Scientist: The target is a GCN5-related N-acetyltransferase from Methylobacteriaceae: MDRPDGPADILLRRSEGPDDAPFLLTLFAVAQGGPLAALDPPLRDLLLRQSFAGQTATYRARHPQGRFEIVECSGRPVGRIVTDRDVAALTIVDLALLPEWRGRGLGTRLLEDILAEARAAGLPVRLSVAAQNAGARRLYARLGFRAVASSDLALDLAWTPAP

The starting minibinder is: SRRERRFAQFPPALLALASNVAREEQPLLRRFLILFARVEGGDTAAYDELVAVFDELARRVLERTKREGRGYRIVKEMVSIIYDELDRIREAM

This is the structural model for those sequences.
């Protein structure tokens, strides 16, 4: 297996293609699997496939100009990032990593790239995070995101470049 | 538009509802998913049954979570989001 050289691992963002669908379904499923463990497996599979299809349709309808990217680490797909940049903001629509790749600083590196892009463009960055996702909320807070709205399901966060 | 982003999160709401479904409620969830796929595929004759199945599923989950004192508020919000989606589907028909 040929991996790019580097001090540790090479992080790459590349455009999604049709061949990425099985990986993206797996990524979606592992993000949901724990709370759904009580469902009978055929029902859980049906729910996950329909929900992933629904999410994909929603993202494409709401963000027709969005950047849908696979995150690779040393040539291996490890996550997904979806962003949409317009004149008002850079929106992080989705950011997910496989569980075995979390806690290694990859999320921070990805977010720092996005914040650098936003700073260069003079744009705020916006996202929503699940209310119960304490790890992601701590990461966003550490990077300077602040809550601008909340619900039982999610917090809307914003980051603003300094003058 | 922030309100729209929250209410347009139908797949997350469906997943969150499903994580609060008890074993005895799973046949209703399965029926709902099957009917939902049929209506999305153009079988508009299935719409009334789709709504009736969701009414019963929502009623059971809400009553149980309220009685248990756990998850009721979140389930109530999830149910509301799903009804908004069912209404949108009806209006598109």
């Amino acid at each position: 297996m040929d991996r790019p050289d580097g001090p540790a691992d090479i992080l790459l963002r590349r455009s999604e293609g049709p061949d990425d669908a099985p990986f993206l379904l797996t990524l979606f499923a592992v993000a949901q699997g724990g709370p759904l463990a009580a469902l009978d497996p055929p029902l859980r599979d049906l729910l996950l496939r329909q929900s992933f299809a629904g999410q994909t349709a929603t993202y494409r309808a709401r963000h027709p100009q969005g950047r849908f990217e696979i995150v690779e680490c040393s040539g291996r797909p490890v996550g997904r990032i979806v962003t949409d940049r317009d004149v008002a903001a850079l929106t992080i629509v989705d950011l997910a990593l496989l569980p075995e790749w979390r806690g290694r600083g990859l999320g921070t590196r990805l977010l720092e790239d996005i914040l650098a892009e936003a700073r260069a463009a003079g744009l705020p960055v916006r996202l929503s995070v699940a209310a119960q996702n304490a790890g992601a909320r701590r990461l966003y807070a550490r990077l300077g995101f602040r809550a601008v709205a909340s619900s039982d399901l999610a917090l809307d966060l914003a980051w603003t470049p300094a003058p | 538009s922030r309100r729209e982003r929250r209410f347009a999160q139908f797949p997350p709401a469906l997943l969150a509802l499903a994580s609060n479904v008890a074993r005895e409620e799973q046949p209703l969830l399965r029926r709902f998913l099957i009917l939902f796929a049929r209506v999305e595929g153009g079988d508009t004759a299935a719409y009334d049954e789709l709504v009736a199945v969701f009414d019963e599923l929502a009623r059971r989950v809400l009553e149980r979570t309220k009685r248990e004192g756990r998850g009721y508020r979140i389930v109530k919000e999830m149910v509301s989001i799903i009804y908004d989606e069912l209404d949108r589907i009806r209006e598109a028909m």

All structures and binding outcomes here are computational estimates, and none has been measured.

What would you expect P11Q in the binder to do to the strength of binding, if anything?

Colleague: Probably strengthen it. Proline 11, in helix 1, lies against target S51, G54 and Q55. Glutamine keeps those neighbours and adds a hydrogen bond to S51, which proline's ring cannot make. That bond plausibly explains the gain, even though binder A18 loses its packing against target L47. This mutant becomes the reference.

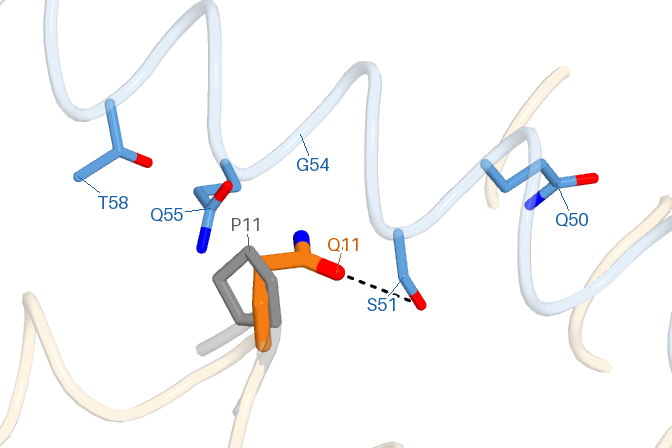
P11Q beside target Q50, S51, G54, Q55 and T58, with the old side chain gray, the new one orange and target residues blue. These views use one predicted model apiece and draw its polar contacts as dashes; the text counts only contacts that most of the models share.

Scientist: Relative to that reference, would Q11A together with R73E be expected to raise or lower binding?

Colleague: Lower it, most likely. Alanine 11 gives up the hydrogen bond to target S51 and rests only against Q55. In binder helix 4, R73E removes a salt bridge to target D152 and puts a like charge in its place. Either edit could be responsible, since they come together, and neither is kept.

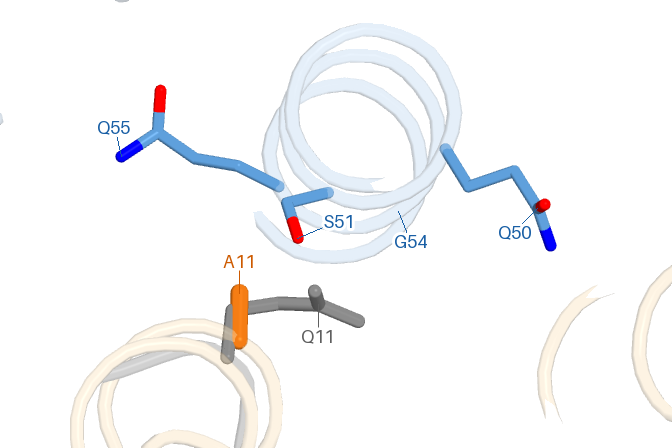
Q11A beside target Q50, S51, G54 and Q55.

Scientist: Is the R73I mutant a stronger or weaker binder than the reference?

Colleague: Neither, it is predicted to be about on par. Isoleucine also loses the salt bridge to target D152 and finds no lasting contact, so the bridge looks dispensable. The previous drop may therefore come from Q11A, or from glutamate repelling D152. The reference keeps R73.

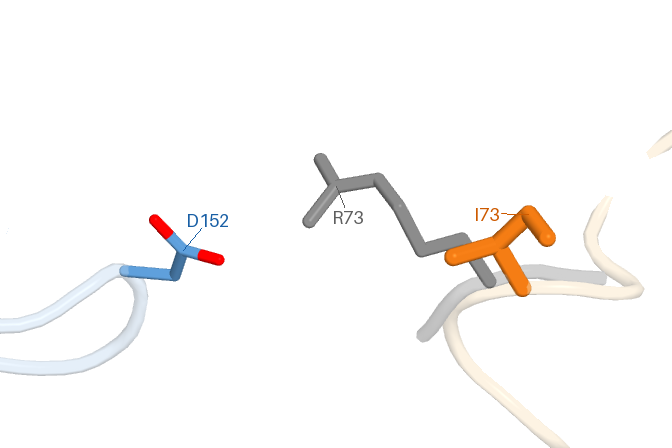
R73I near target D152.

Scientist: What do you expect A8E to do to binding?

Colleague: Probably nothing. Alanine 8, in helix 1, only grazes target R62, while the longer glutamate settles against it. The charges are complementary, but no salt bridge appears, and the added contact brings no evident benefit. A8 stays.

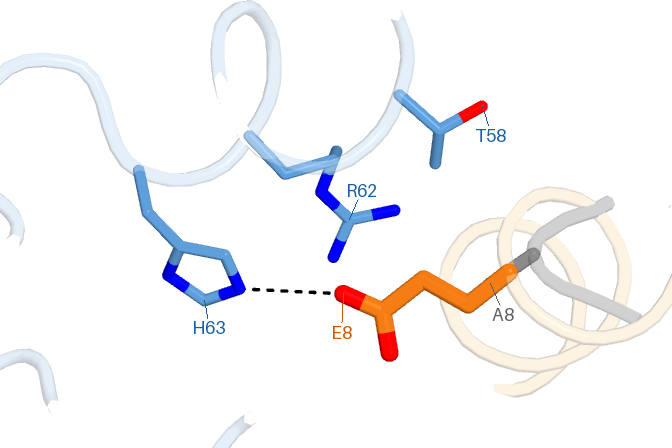
A8E near target T58, R62 and H63.

Scientist: Would A8G raise or lower binding?

Colleague: Neither; predicted binding is essentially unchanged. Glycine skims target T58 and R62, and elsewhere binder E77 gains a hydrogen bond to the backbone of target D152. With alanine, glutamate and glycine faring alike, the side chain at position 8 seems to matter little. The reference stands.

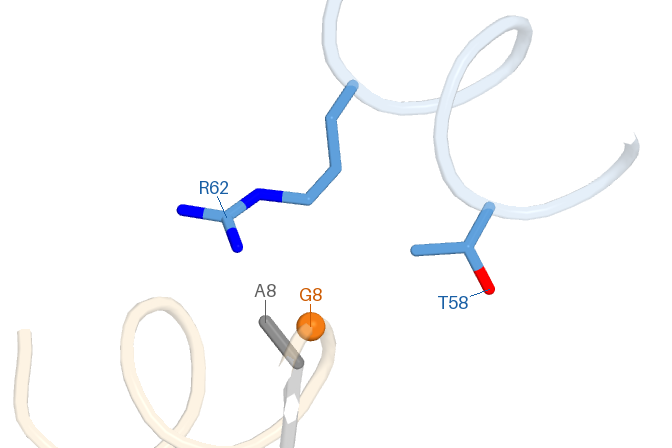
A8G near target T58 and R62.

Scientist: Does the A18M mutant bind more strongly or more weakly than the reference?

Colleague: Far more weakly, by prediction. Alanine 18, in helix 1, lightly touches a hydrophobic patch formed by target L36, L39 and L47. Methionine presses against L47, and binder F7 gains contact with target T58, so the contacts alone don't explain the loss. One possibility is that the helix sits too close to the target to take a long side chain without disturbing the fit, even a hydrophobic one. A18 is retained.

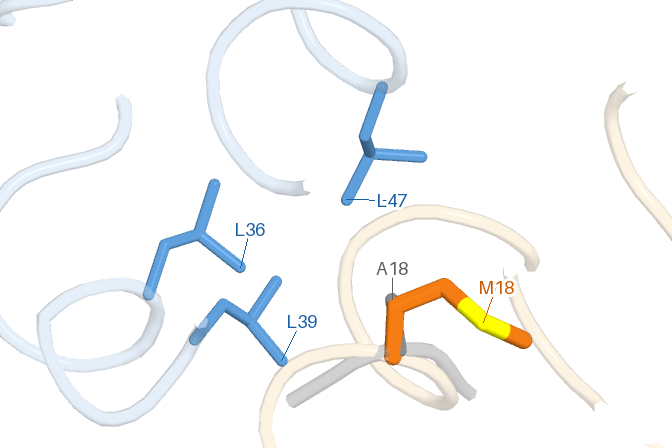
A18M facing target L36, L39 and L47.

Scientist: What effect, if any, should R5K have on binding?

Colleague: Probably none. Arginine 5, early in helix 1, forms a salt bridge with target D156, and lysine forms one too. Both are long and positively charged, which fits the even result. The reference keeps R5.

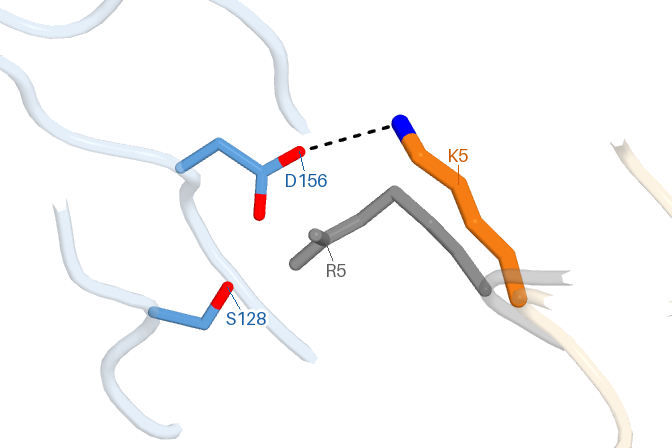
R5K near target S128 and D156.

Scientist: Would F7H with S19A be expected to raise or lower binding?

Colleague: Raise it, most likely. Both sit in helix 1. Phenylalanine 7 has no consistent partner on the target, while histidine just brushes T58. Residue 19 rests against target P35 as either serine or alanine. Alanine favors a helix and may suit that nonpolar ring better than a hydroxyl does, but the credit cannot be assigned to either edit alone. Both join Q11 in the new reference.

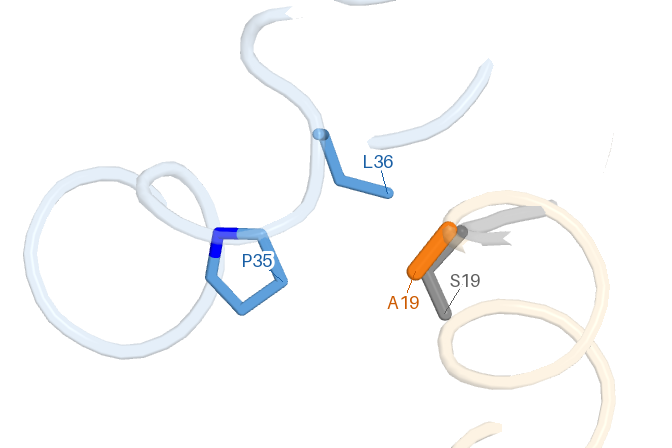
S19A beside target P35 and L36.

Scientist: Is the E77R mutant stronger or weaker than this reference?

Colleague: Neither, its computed binding is much the same. Glutamate 77, in helix 4, lies against target L153. Arginine instead meets D152 and forms a salt bridge with it. Pairing opposite charges looks attractive, but surface salt bridges often yield little because water already satisfies both partners, and that may apply here. E77 stays.

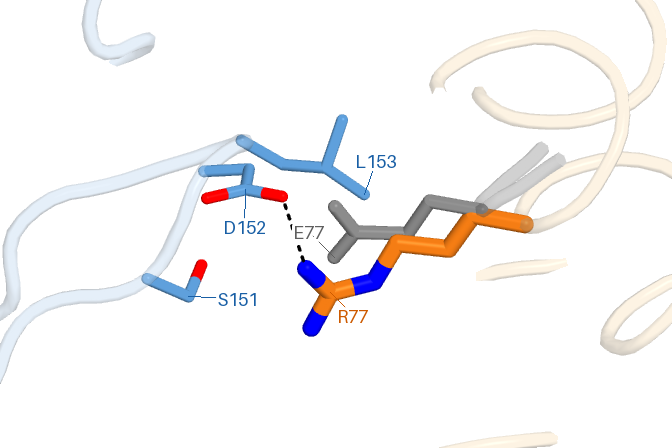
E77R near target S151, D152 and L153.

Scientist: What would you expect M78A to do to binding?

Colleague: Probably strengthen it. Neither the reference's methionine nor the alanine holds a contact with the target, but their neighbours in helix 4 change. Binder R73 and I74 now pack against target D152, and binder E77 hydrogen-bonds to target S51's distant counterpart in that loop, S151. The effect seems indirect: removing bulk may let the helix settle better against the loop. This mutant becomes the reference.

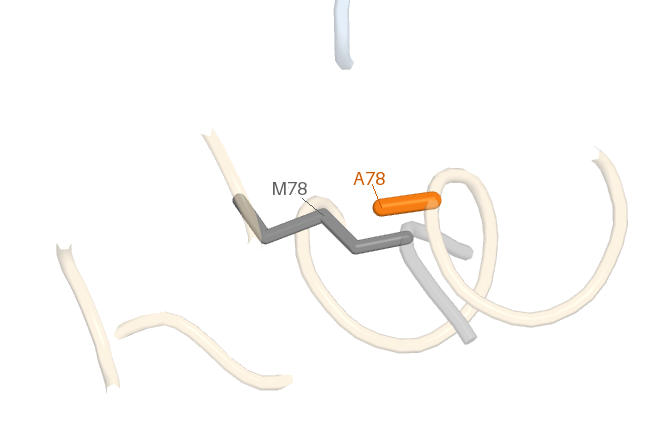
M78A, with no target residue close enough to be drawn.

Scientist: Against that reference, would I74K plus A92R raise or lower binding?

Colleague: Neither; binding is expected to hold level. Isoleucine 74 contacts target D152, and lysine extends that contact to L153 without forming a salt bridge. Position 92, at the end of helix 4, has no regular contact with the target before or after. Neither edit is carried forward.

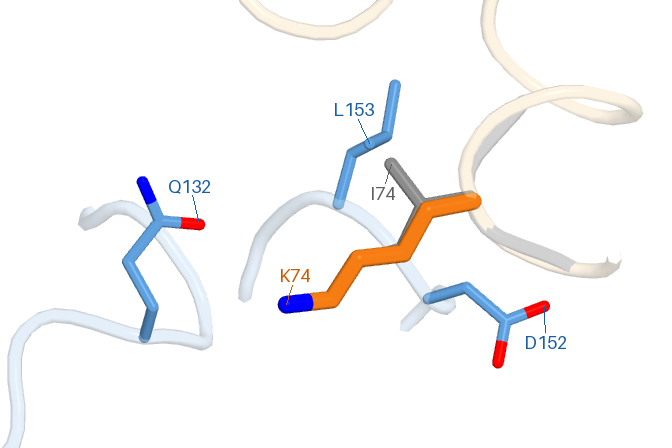
I74K near target Q132, D152 and L153.

Scientist: Is the mutant with R5S and K76D a stronger or weaker binder?

Colleague: It is modelled as about equal to the reference. Serine 5 loses the salt bridge to target D156 and only grazes R62. Position 76, in helix 4, does not engage the target as lysine or aspartate. The D156 bridge therefore seems optional, unless the two edits offset each other. The reference is unchanged.

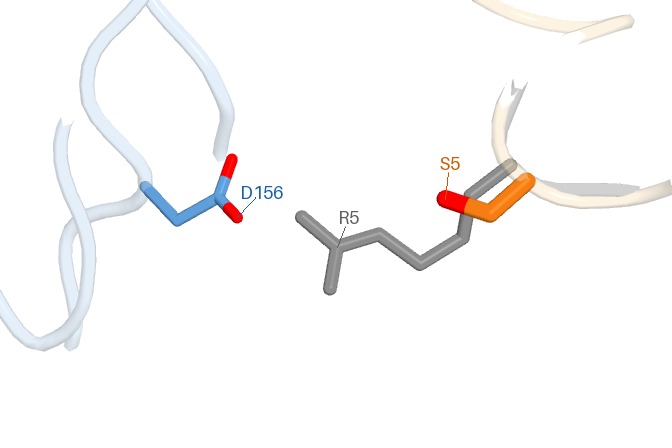
R5S near target D156.

Scientist: What should K76D do to binding on its own?

Colleague: Probably nothing. Again neither side chain has a stable partner on the target, which may be why reversing the charge goes unnoticed. That makes compensation in the previous mutant unlikely, and suggests that losing the arginine at binder position 5 costs little. K76 remains.

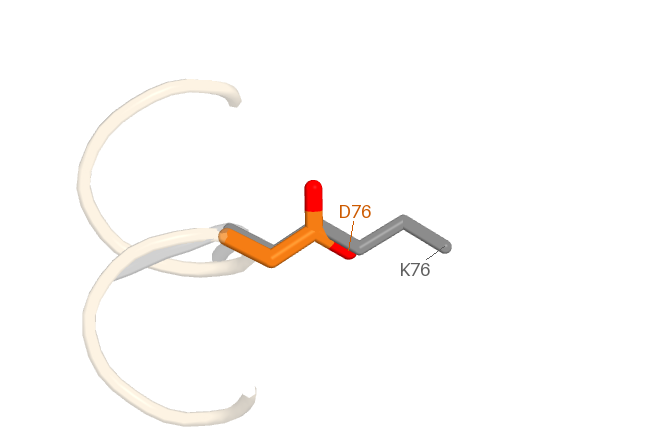
K76D, with no target residue near enough to show.

Scientist: Would F36T be expected to raise or lower binding?

Colleague: Neither, most likely. Phenylalanine 36, in helix 2, makes only glancing contact with target Q50, and the smaller threonine loses even that. The ring apparently contributes little to the interface. The reference keeps F36.

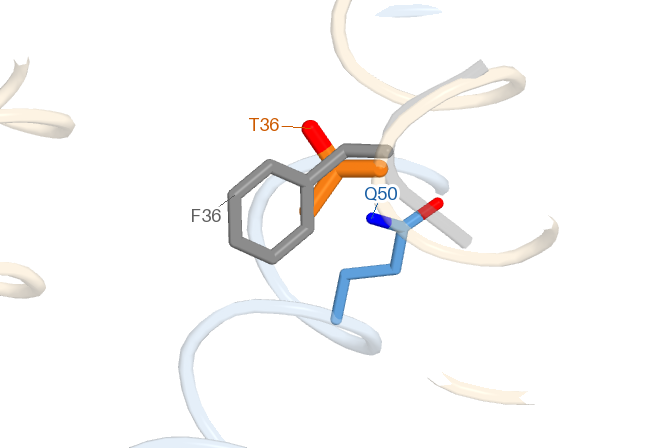
F36T near target Q50.

Scientist: Is I74K alone stronger or weaker than the reference?

Colleague: Neither, the prediction puts them on par. As before, lysine lies against target D152 and L153, where isoleucine meets only D152. Its hydrocarbon stem may stand in for isoleucine while its charge adds nothing evident. I74 stays.

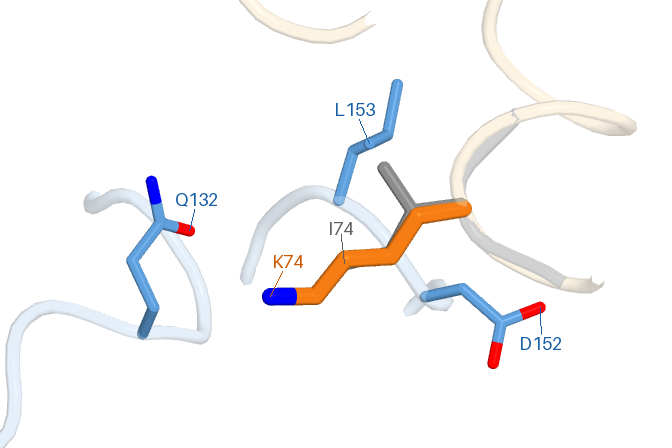
I74K on its own, near target Q132, D152 and L153.

Scientist: Which design comes out best overall?

Colleague: The one carrying F7H, P11Q, S19A and M78A. It is predicted to bind far better than the starting design, and its interface is modelled with confidence. Its sequence is: SRRERRHAQFQPALLALAANVAREEQPLLRRFLILFARVEGGDTAAYDELVAVFDELARRVLERTKREGRGYRIVKEAVSIIYDELDRIREAM

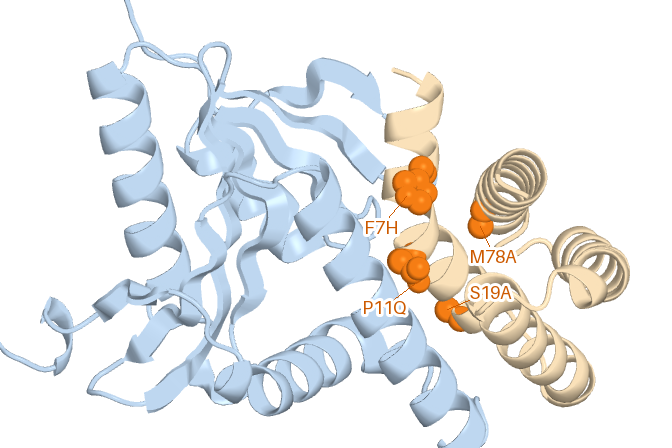
The whole final complex, with the target pale blue, the binder pale orange and side chains that differ from the start as orange spheres.

Scientist: What does this target want from a binder?

Colleague: The predictions favor a hydrophobic centre with hydrogen bonds around it. Binder L14, L15, V21, L29 and L33 cover the target's L39, L43, L46 and L47, while binder Q26 hydrogen-bonds to the backbone of target A38 and D40. No mutant changes these positions, so their importance is inferred from the structure alone.

In helix 1, the predictions prefer glutamine at 11, where it can hydrogen-bond to target S51, a small residue at 18, and the combination of histidine at 7 with alanine at 19, the latter against target P35. In helix 4 they prefer alanine to methionine at 78, with binder R73, I74 and E77 meeting the target loop from S151 to L153.

Salt bridges to target D152 and D156 appear to offer little, and binder positions 8, 36, 76 and 92 tolerate the substitutions tried. What the predictions argue against is pairing alanine at 11 with glutamate at 73 and, above all, a side chain as bulky as methionine at 18.